# Antibody replacements against a PIN domain-containing protein

The target is a PIN domain-containing protein from Candidatus Methanosuratincola.

Target sequence (residues cited without a prefix): MALSSDSRRLVILDTNILIYSASKPFNLESEMRQIGFTQIVVPSFVLDELQCIGRGADKRGRFARLAIRIAQGFIRLDAHVEGSDVDEKILRLAKEKRCAVATADSALRRRLISDGIRVLLLKDRRIIDATE

Starting Fv (heavy chain H: and light chain L:, each numbered sequentially): VH: EVQLQQSGAELVKPGASVKLSCKASGYTFKYQNLYWVKQRPGQGPEWIGEIIHQIDEIKFNEKFKSKATLTVDKSSSTAYIQLSSLTSEDSAVYYCSSLYAFFYPPRLLSYWGQGTTLTVSS VL: DVVMTQTPKFLLVSAGDRVTITCKASQSIYNNLAWYQQKPGQSPKLLIYYADHRATGVPDRFTGSGYGTDFTFTISAVQAEDLAVYFCQQSHSVPLTFGGGTKLEIK

Backbone model:
């Protein structure tokens, strides 16, 4: 089974947008589909980061575990990309797939834009195309 | 590749309990879920629940919450469903199912065990 | 829960006929719909996902369409080996729910 050939309908989620979705009354899938994204992807290294956070007994750990449950509704990709951290891996994966990234992280957004990658910003329950 | 081998047919009396098994080959995919499905003759399948291995959580269809218990023995890569207080309504074929890895859409049942026929009769 | 209403329950056709099966969802599921084939004595087999994408190895005569609540599955020219029960499944939300099935028989 392969991804759709139309990468303009494909978006990669970072860890923080999933945690945000778990902590707020917000339907991430509905928002993404309304703006034309039909393939919403969670990379394996994002799931690994969520699992690590989810071992904690605090609120952030509980939201990370809920985020993994939310991720069950999205495409989970076993991604093997090099990188020193999750942000670098997201950057490399987005370049490889020639697809958008949804993030709440200003630093990652700037790096993605500088590499010509379309960025969707989740802020206050709204999705903004932050490359325009 | 995941292969799912289920236990053999069961004939049981009303009121009894039964435990059905599903042995997975290649059950090393931590991102995979295991599903259980009930199918009575002439009816559409019913989703009983899922095991989310990544977080060791079990989610039930509320319809089956008091009827079924789902467990996993990770050392043998075997999942179990225990059905209690059996009635004729529990007579069905029970399937385990899983999503084969790598870039499948979510919540698809792409691999199925061969099914276990449960017959509850007096 | 999302209720899936599948019609017809039964079809008797000749080889080469066009078959159309429908599923209606009780609420929008976007394109999160799958179609399965279950031949006699066998486990279900995934044919279509995302309403209109064929799974690997599925012949071209099997097609799907739809979005939202109304979905259609078509076999363009039925062959003898297509004798099976067909059912849809919504993958939008848990609990996952299925149509009641369509038994296809061939004269």
């Amino acid at each position: 089974m392969a991804l759709s050939s139309d990468s303009r309908r494909l978006v990669i989620l970072d860890t923080n947008i999933l945690i945000y979705s778990a902590s707020k009354p917000f339907n991430l899938e509905s928002e993404m589909r309304q703006i034309g994204f039909t393939q919403i992807v969670v990379p394996s290294f994002v799931l690994d980061e969520l699992q690590c956070i989810g071992r904690g007994a605090d609120k952030r750990g509980r939201f990370a575990r809920l985020a993994i449950r939310i991720a069950q509704g999205f495409i989970r990709l076993d991604a093997h990309v090099e990188g020193s951290d999750v942000d670098e891996k997201i950057l490399r994966l987005a370049k490889e797939k020639r697809c958008a990234v949804a993030t709440a992280d200003s630093a990652l957004r700037r790096r993605l834009i500088s590499d010509g990658i379309r960025v969707l910003l989740l802020k206050d329950r709204r999705i903004i195309d932050a490359t325009e | 590749e995941v292969q799912l081998q289920q236990s053999g047919a069961e004939l049981v009396k009303p009121g009894a309990s039964v435990k059905l098994s599903c042995k997975a080959s290649g059950y090393t995919f931590k991102y995979q879920n295991l599903y259980w499905v009930k199918q009575r003759p002439g009816q559409g399948p019913e989703w009983i629940g899922e095991i989310i291995h990544q977080i060791d959580e079990i989610k039930f269809n509320e319809k089956f919450k008091s009827k079924a218990t789902l467990t996993v023995d990770k050392s043998s890569s075997t999942a179990y469903i225990q059905l209690s207080s059996l009635t004729s309504e529990d007579s069905a074929v029970y399937y385990c199912s899983s999503l084969y890895a790598f870039f499948y859409p979510p919540r698809l049942l792409s691999y199925w065990g061969q099914g276990t026929t449960l017959t509850v009769s007096s | 829960d999302v209720v899936m209403t599948q019609t017809p329950k039964f079809l008797l056709v000749s080889a080469g006929d066009r078959v159309t099966i429908t599923c209606k969802a009780s609420q929008s599921i976007y394109n999160n719909l799958a179609w399965y084939q279950q031949k006699p004595g066998q486990s279900p087999k995934l044919l279509i996902y995302y309403a209109d994408h064929r799974a690997t190895g599925v012949p071209d005569r099997f097609t799907g369409s739809g979005y939202g609540t109304d979905f259609t599955f078509t076999i363009s020219a039925v062959q003898a080996e297509d004798l099976a029960v067909y059912f849809c499944q919504q993958s939008h939300s848990v609990p996952l729910t299925f149509g009641g099935g369509t038994k296809l028989e061939i004269k």

All structures and effects here are model predictions, with no experimental testing behind them.

## H:Q54L and H:R107F

With H:Q54L and H:R107F, predicted affinity rises, and this candidate becomes the template. In CDR-H2, H:Gln54 donates a hydrogen bond to the backbone of target Leu47. Leucine gives that up and packs against Leu47, Gln51 and Ile68, keeping its own backbone bond to Gln51. A nonpolar side chain plausibly suits this partly hydrophobic patch between helices.

In CDR-H3, H:Arg107 only grazes Gln72 and Gly73, whereas phenylalanine lies against Gly73, where the helix surface is exposed. Either replacement could account for the gain.

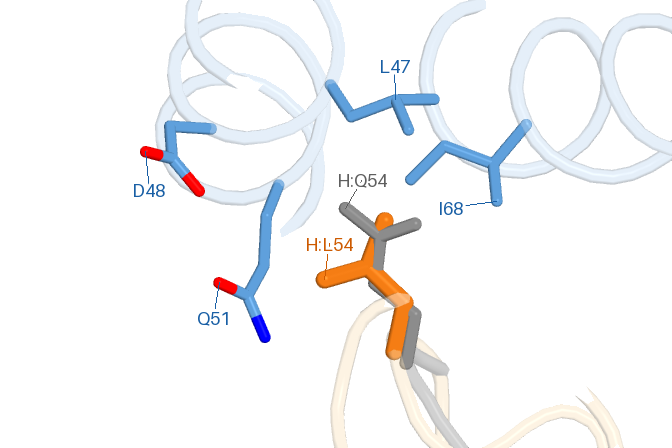
H:Q54L beside target Leu47, Asp48, Gln51 and Ile68, with the old side chain gray, the new one orange and target residues blue. Dashes in these pictures mark polar contacts in a single prediction; the text counts only contacts that most of the models share.

## H:Y31S and H:L54V

The pair H:Y31S and H:L54V ranks far lower. In CDR-H1, H:Tyr31 covers Ser44, Leu47 and Asp48 and hydrogen-bonds to Asp48. Serine has much less reach, and valine shortens the side chain facing Leu47 and Ile68. No reliable pose emerges, so lost packing is only an inference.

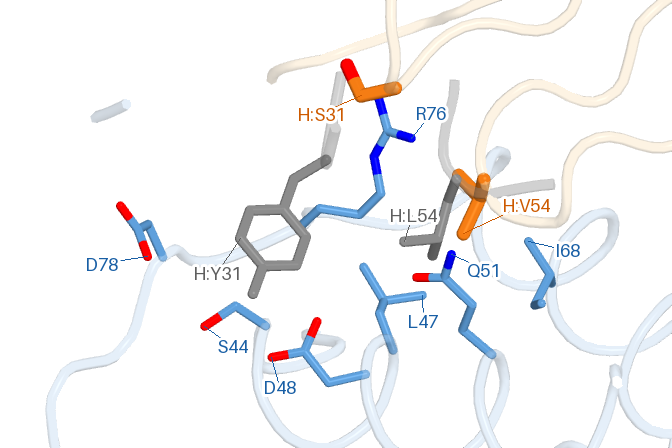
H:L54V and H:Y31S with target Ser44, Leu47, Asp48, Gln51, Ile68, Arg76 and Asp78.

## H:Y104L and H:L109M

H:Y104L with H:L109M is predicted to strengthen binding, and both are carried forward. Position 104 in CDR-H3 trades tyrosine against Ala2 for leucine against Met1, a reasonable hydrophobic match. Neither residue at H:109 touches the target consistently. Elsewhere, H:Tyr31 gains contact with Asp78 and H:Gln32 bonds to the Arg76 backbone, so the benefit may be partly indirect.

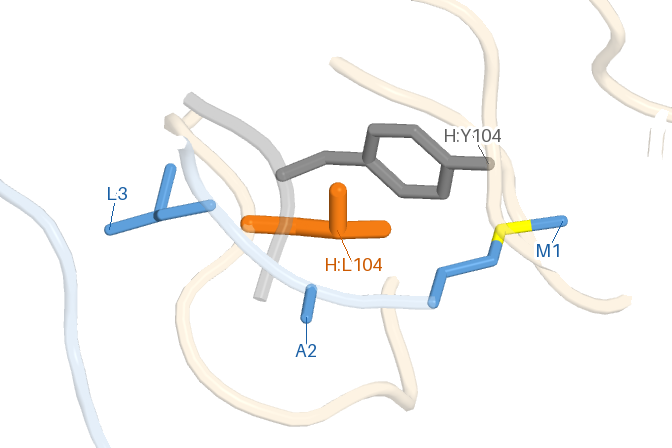
H:Y104L near target Met1, Ala2 and Leu3.

## H:N33H, H:L104M and L:Y49R

Combining H:N33H, H:L104M and L:Y49R is predicted to be very damaging. In the template, H:Asn33 hydrogen-bonds to Gln72 and Arg76, H:Leu104 touches Met1, and framework residue L:Tyr49 bonds to the Ala2 backbone. A bulkier histidine or a new positive charge could upset those bonds, but the candidate has no dependable pose to check.

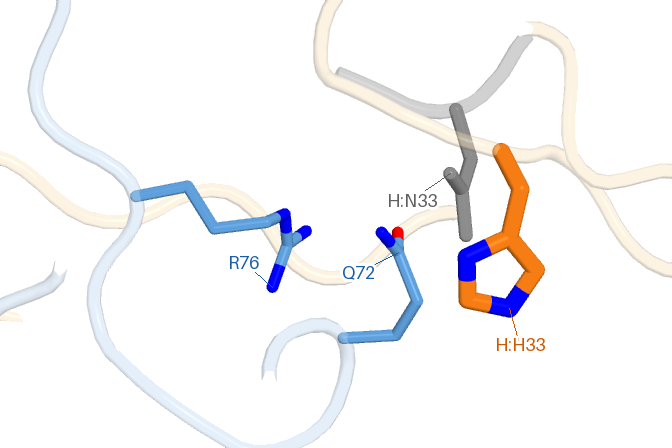
H:N33H with target Gln72 and Arg76.

## H:T28H, H:Y31H and H:I52K

Predicted affinity falls steeply with H:T28H, H:Y31H and H:I52K. H:Thr28 merely brushes Asp78, while H:Tyr31 is extensively engaged and H:Ile52 rests on Gln72. Histidine may be too short to reproduce the tyrosine's bond to Asp48, and lysine would bring positive charge toward Arg69. Both ideas are tentative because the binding pose is uncertain.

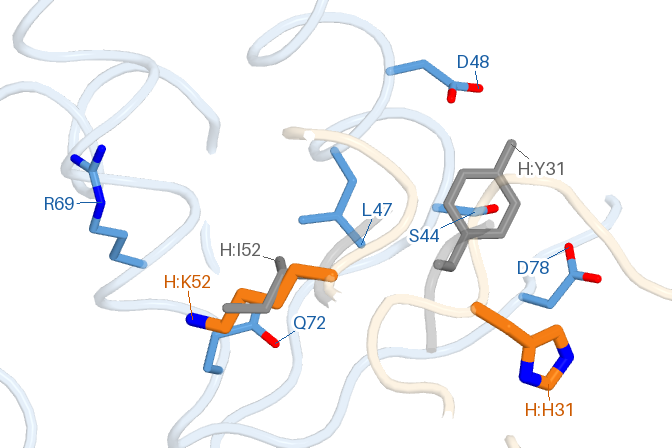
H:Y31H and H:I52K laid onto the template's pose, with target Ser44, Leu47, Asp48, Arg69, Gln72 and Asp78.

## H:I55Y and H:F103Y

The candidate carrying H:I55Y and H:F103Y ranks much lower. H:Ile55 sits along Arg65, Ile68 and Arg69, and H:Phe103 nestles among Leu3, Leu10, Leu77 and Lys97. Tyrosine could crowd the first site and put a poorly satisfied hydroxyl into the mostly nonpolar second. The model finds no convincing pose.

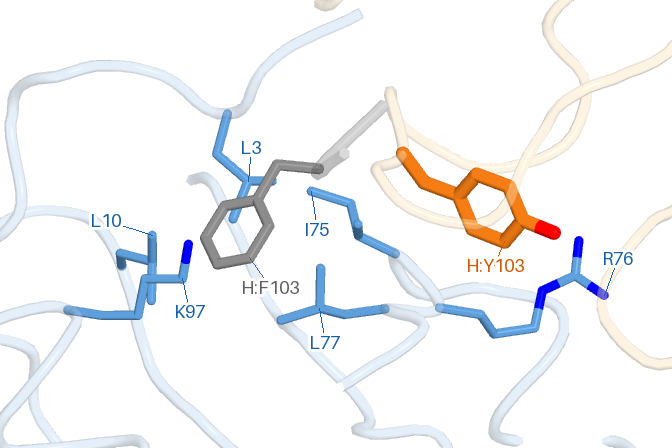
H:F103Y among target Leu3, Leu10, Ile75, Arg76, Leu77 and Lys97.

## H:Q32S, H:P105H and H:P106S

H:Q32S, H:P105H and H:P106S are predicted to be tolerated, ranking about level with the template, which stays. Serine at H:32 loses the Arg76 backbone bond, and histidine loses the proline's contact with Leu3. H:Pro106 packs against Gly73, Phe74 and Ile75, but in the shifted pose its serine successor hydrogen-bonds to Lys97. New contacts from H:Tyr100 to Asp78 and H:Ala101 to Leu77 may offset the losses.

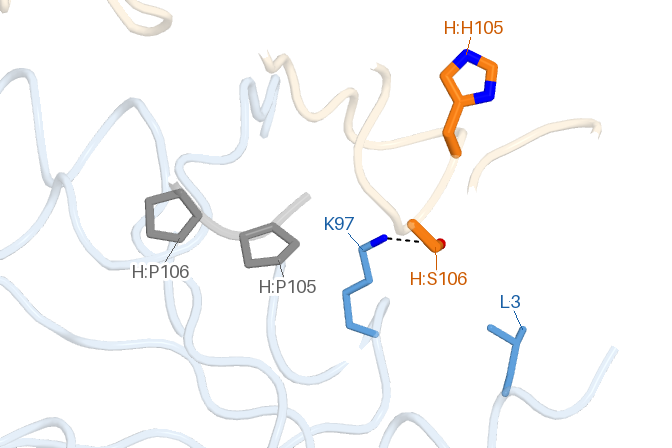
H:P106S and H:P105H near target Leu3 and Lys97, with the old binder laid onto the new pose.

## H:I55E and L:Y49V

For H:I55E plus L:Y49V, the predicted effect is negative. Glutamate forms a salt bridge with Arg69 but gives up packing on Arg65, and valine loses the bond to Ala2. The pose moves, H:Ile52 leaves Gln72, and H:Lys59 approaches the like-charged Arg69. The added salt bridge apparently cannot pay for all this.

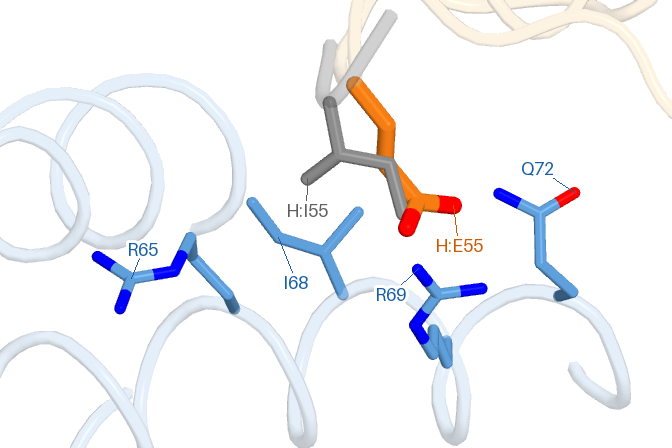
H:I55E with target Arg65, Ile68, Arg69 and Gln72.

## H:T28D, H:Y31I and H:L54I

Together, H:T28D, H:Y31I and H:L54I are predicted to weaken binding greatly, leaving no trustworthy pose. Isoleucine at H:31 cannot supply the side-chain bond to Asp48. At H:54 it stays hydrophobic but branches closer to the backbone, which may fit Leu47 and Ile68 less well. Aspartate at H:28 could also repel Asp78.

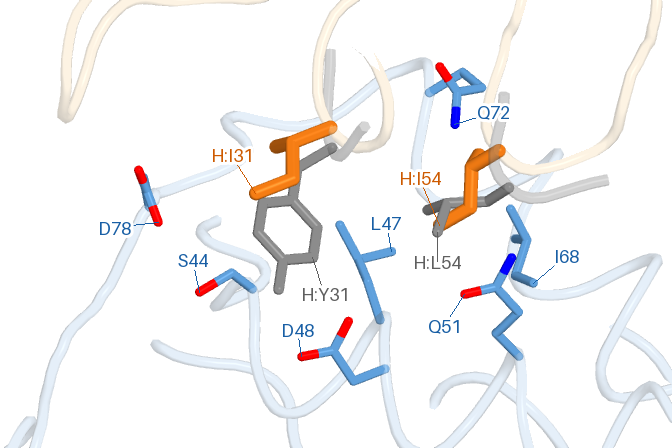
H:Y31I and H:L54I with target Ser44, Leu47, Asp48, Gln51, Ile68, Gln72 and Asp78.

## H:P105A, H:P106S and L:A55F

H:P105A, H:P106S and L:A55F rank lower than the template. The old residues touch Leu3, the Gly73 to Ile75 stretch and Met1, respectively, and none of their successors holds a steady contact. As the pose shifts, H:Phe103 also leaves Leu3. A new bond from L:Asn31 to Arg33 seems insufficient compensation.

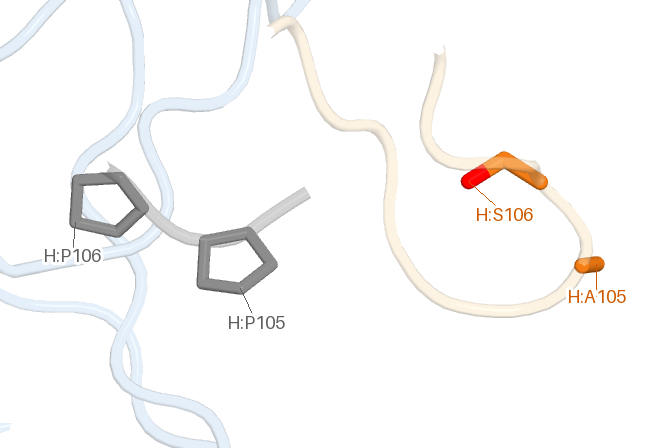
H:P106S and H:P105A with the old binder laid onto the new pose and no target residue close enough to draw.

## H:I55F, H:F103L and H:L104S

A large drop in predicted affinity follows H:I55F, H:F103L and H:L104S. These put a ring against the Arg65 to Arg69 helix, shrink the side chain in the Leu3, Leu10 and Leu77 pocket, and place a small polar residue by Met1. Poorer hydrophobic fit is plausible, though no pose is firm enough to show it.

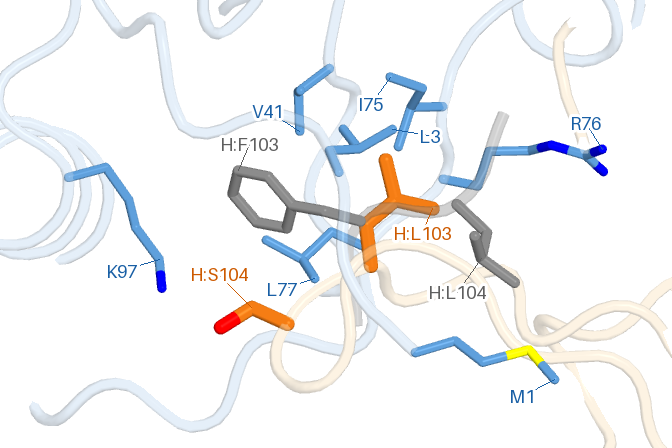
H:F103L and H:L104S laid onto the template's pose, with target Met1, Leu3, Val41, Ile75, Arg76, Leu77 and Lys97.

## H:I58A, H:A101P and L:S91L

The set H:I58A, H:A101P and L:S91L is predicted to be advantageous and becomes the template. None of the new residues contacts the target steadily, and the H:101 contact with Met1 disappears. H:Phe107 and L:Tyr30 regain packing on Gly73 and Arg33, respectively, while H:Gln32 loses its Arg76 bond. The contacts do not clearly explain the gain, though proline might help shape CDR-H3.

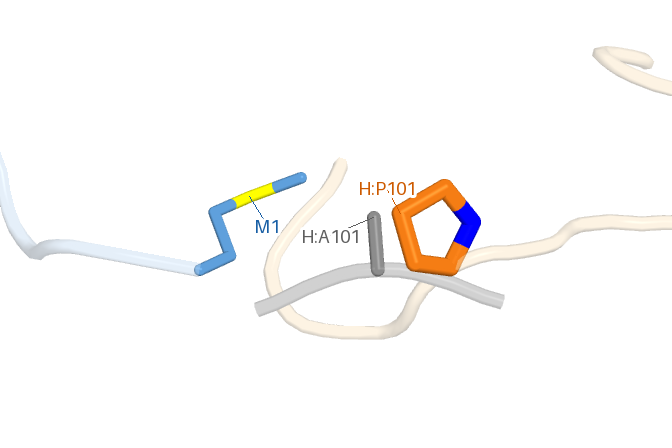
H:A101P beside target Met1.

## H:L99K and H:P106G

With H:L99K and H:P106G, the predicted effect is strongly negative. H:Leu99 has no stable target contact, while lysine reaches the Phe74 backbone and brings its charge close to Arg76. Glycine exchanges proline's packing for a backbone bond to Gly73. H:Phe103 loses Leu3, Leu10 and Val41, suggesting that charge repulsion may displace the loop.

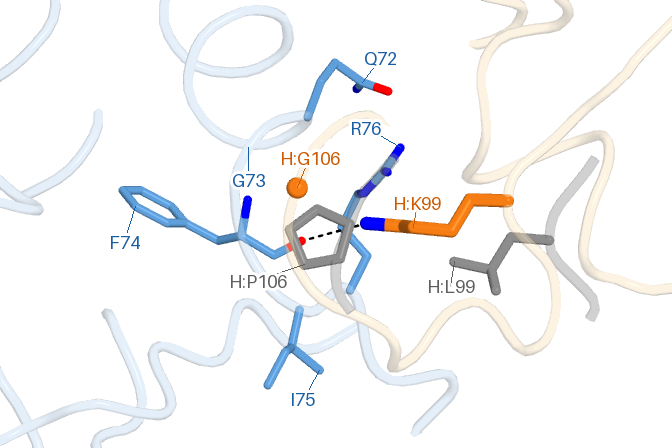
H:P106G and H:L99K along target Gln72 to Arg76.

## H:N33L, H:L99K and H:P106G

Adding H:N33L to H:L99K and H:P106G also ranks far below the template. Leucine packs on Gln72 but forfeits asparagine's bond to Arg76. Glycine again bonds to Gly73, and lysine remains near Arg76 despite bonding to the Gln72 and Phe74 backbones. In the altered pose, H:Glu50 takes over the Arg69 salt bridge from H:Glu57, and H:Phe103 loses Leu10.

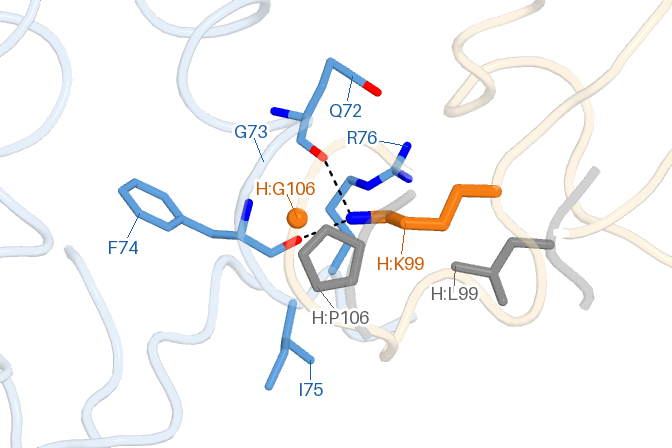
H:P106G and H:L99K in the candidate with H:N33L, beside target Gln72 to Arg76.

## H:Q32E, H:P106G and L:N31D

Predicted affinity rises with H:Q32E, H:P106G and L:N31D, and all three are kept. Glycine now gives up proline's packing for backbone hydrogen bonds to Phe74 and Arg76, helped by an amide NH that proline lacks. This points to H:Lys99 as the likelier problem in the earlier glycine candidates.

In CDR-L1, aspartate turns a glancing contact with Arg33 into a salt bridge. H:Glu32, like the glutamine before it, hardly meets Arg76. H:Tyr100 also bonds to Asp78, and L:Tyr30 and L:Asn32 engage Glu29. The individual contributions cannot be separated.

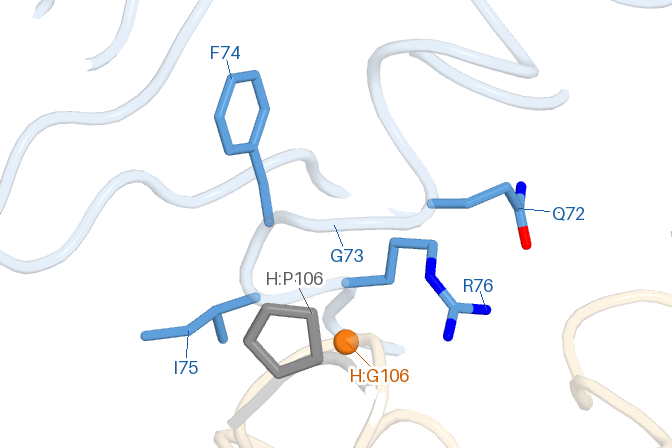
H:P106G against target Gln72 to Arg76.

## What this target wants from a binder

The last candidate is the best overall, ranking far higher than the start with a confidently predicted interface.

Final sequence: VH: EVQLQQSGAELVKPGASVKLSCKASGYTFKYENLYWVKQRPGQGPEWIGEIIHLIDEAKFNEKFKSKATLTVDKSSSTAYIQLSSLTSEDSAVYYCSSLYPFFLPGFLMSYWGQGTTLTVSS VL: DVVMTQTPKFLLVSAGDRVTITCKASQSIYDNLAWYQQKPGQSPKLLIYYADHRATGVPDRFTGSGYGTDFTFTISAVQAEDLAVYFCQQLHSVPLTFGGGTKLEIK

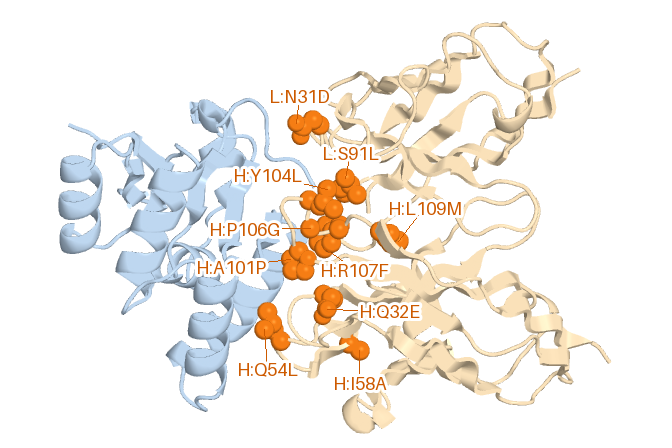
The final complex, with the target pale blue, the binder pale orange and side chains that differ from the start as orange spheres.

The predictions favor tyrosine at H:31 to cover Ser44, Leu47 and Asp78 and bond to Asp48, which also pairs with H:Lys30. They favor aliphatic residues at H:52, H:54 and H:55 against the neighboring helices, and phenylalanine at H:103 in the pocket around Leu3, Leu10, Val41 and Leu77. H:Leu104 covers Met1, and H:Phe107 covers Gly73.

Along Phe74 to Asp78, the favored design uses backbone bonds from H:Gly106 and H:Pro101 and side-chain bonds from H:Asn33 and H:Tyr100. Acidic H:Glu57 and L:Asp31 complement Arg69 and Arg33.

The predictions argue against positive charge near Arg76, replacing H:Tyr31 or H:Phe103, rings at H:55, and valine or isoleucine at H:54. Each of these comes from combined replacements, so the evidence against any one is suggestive.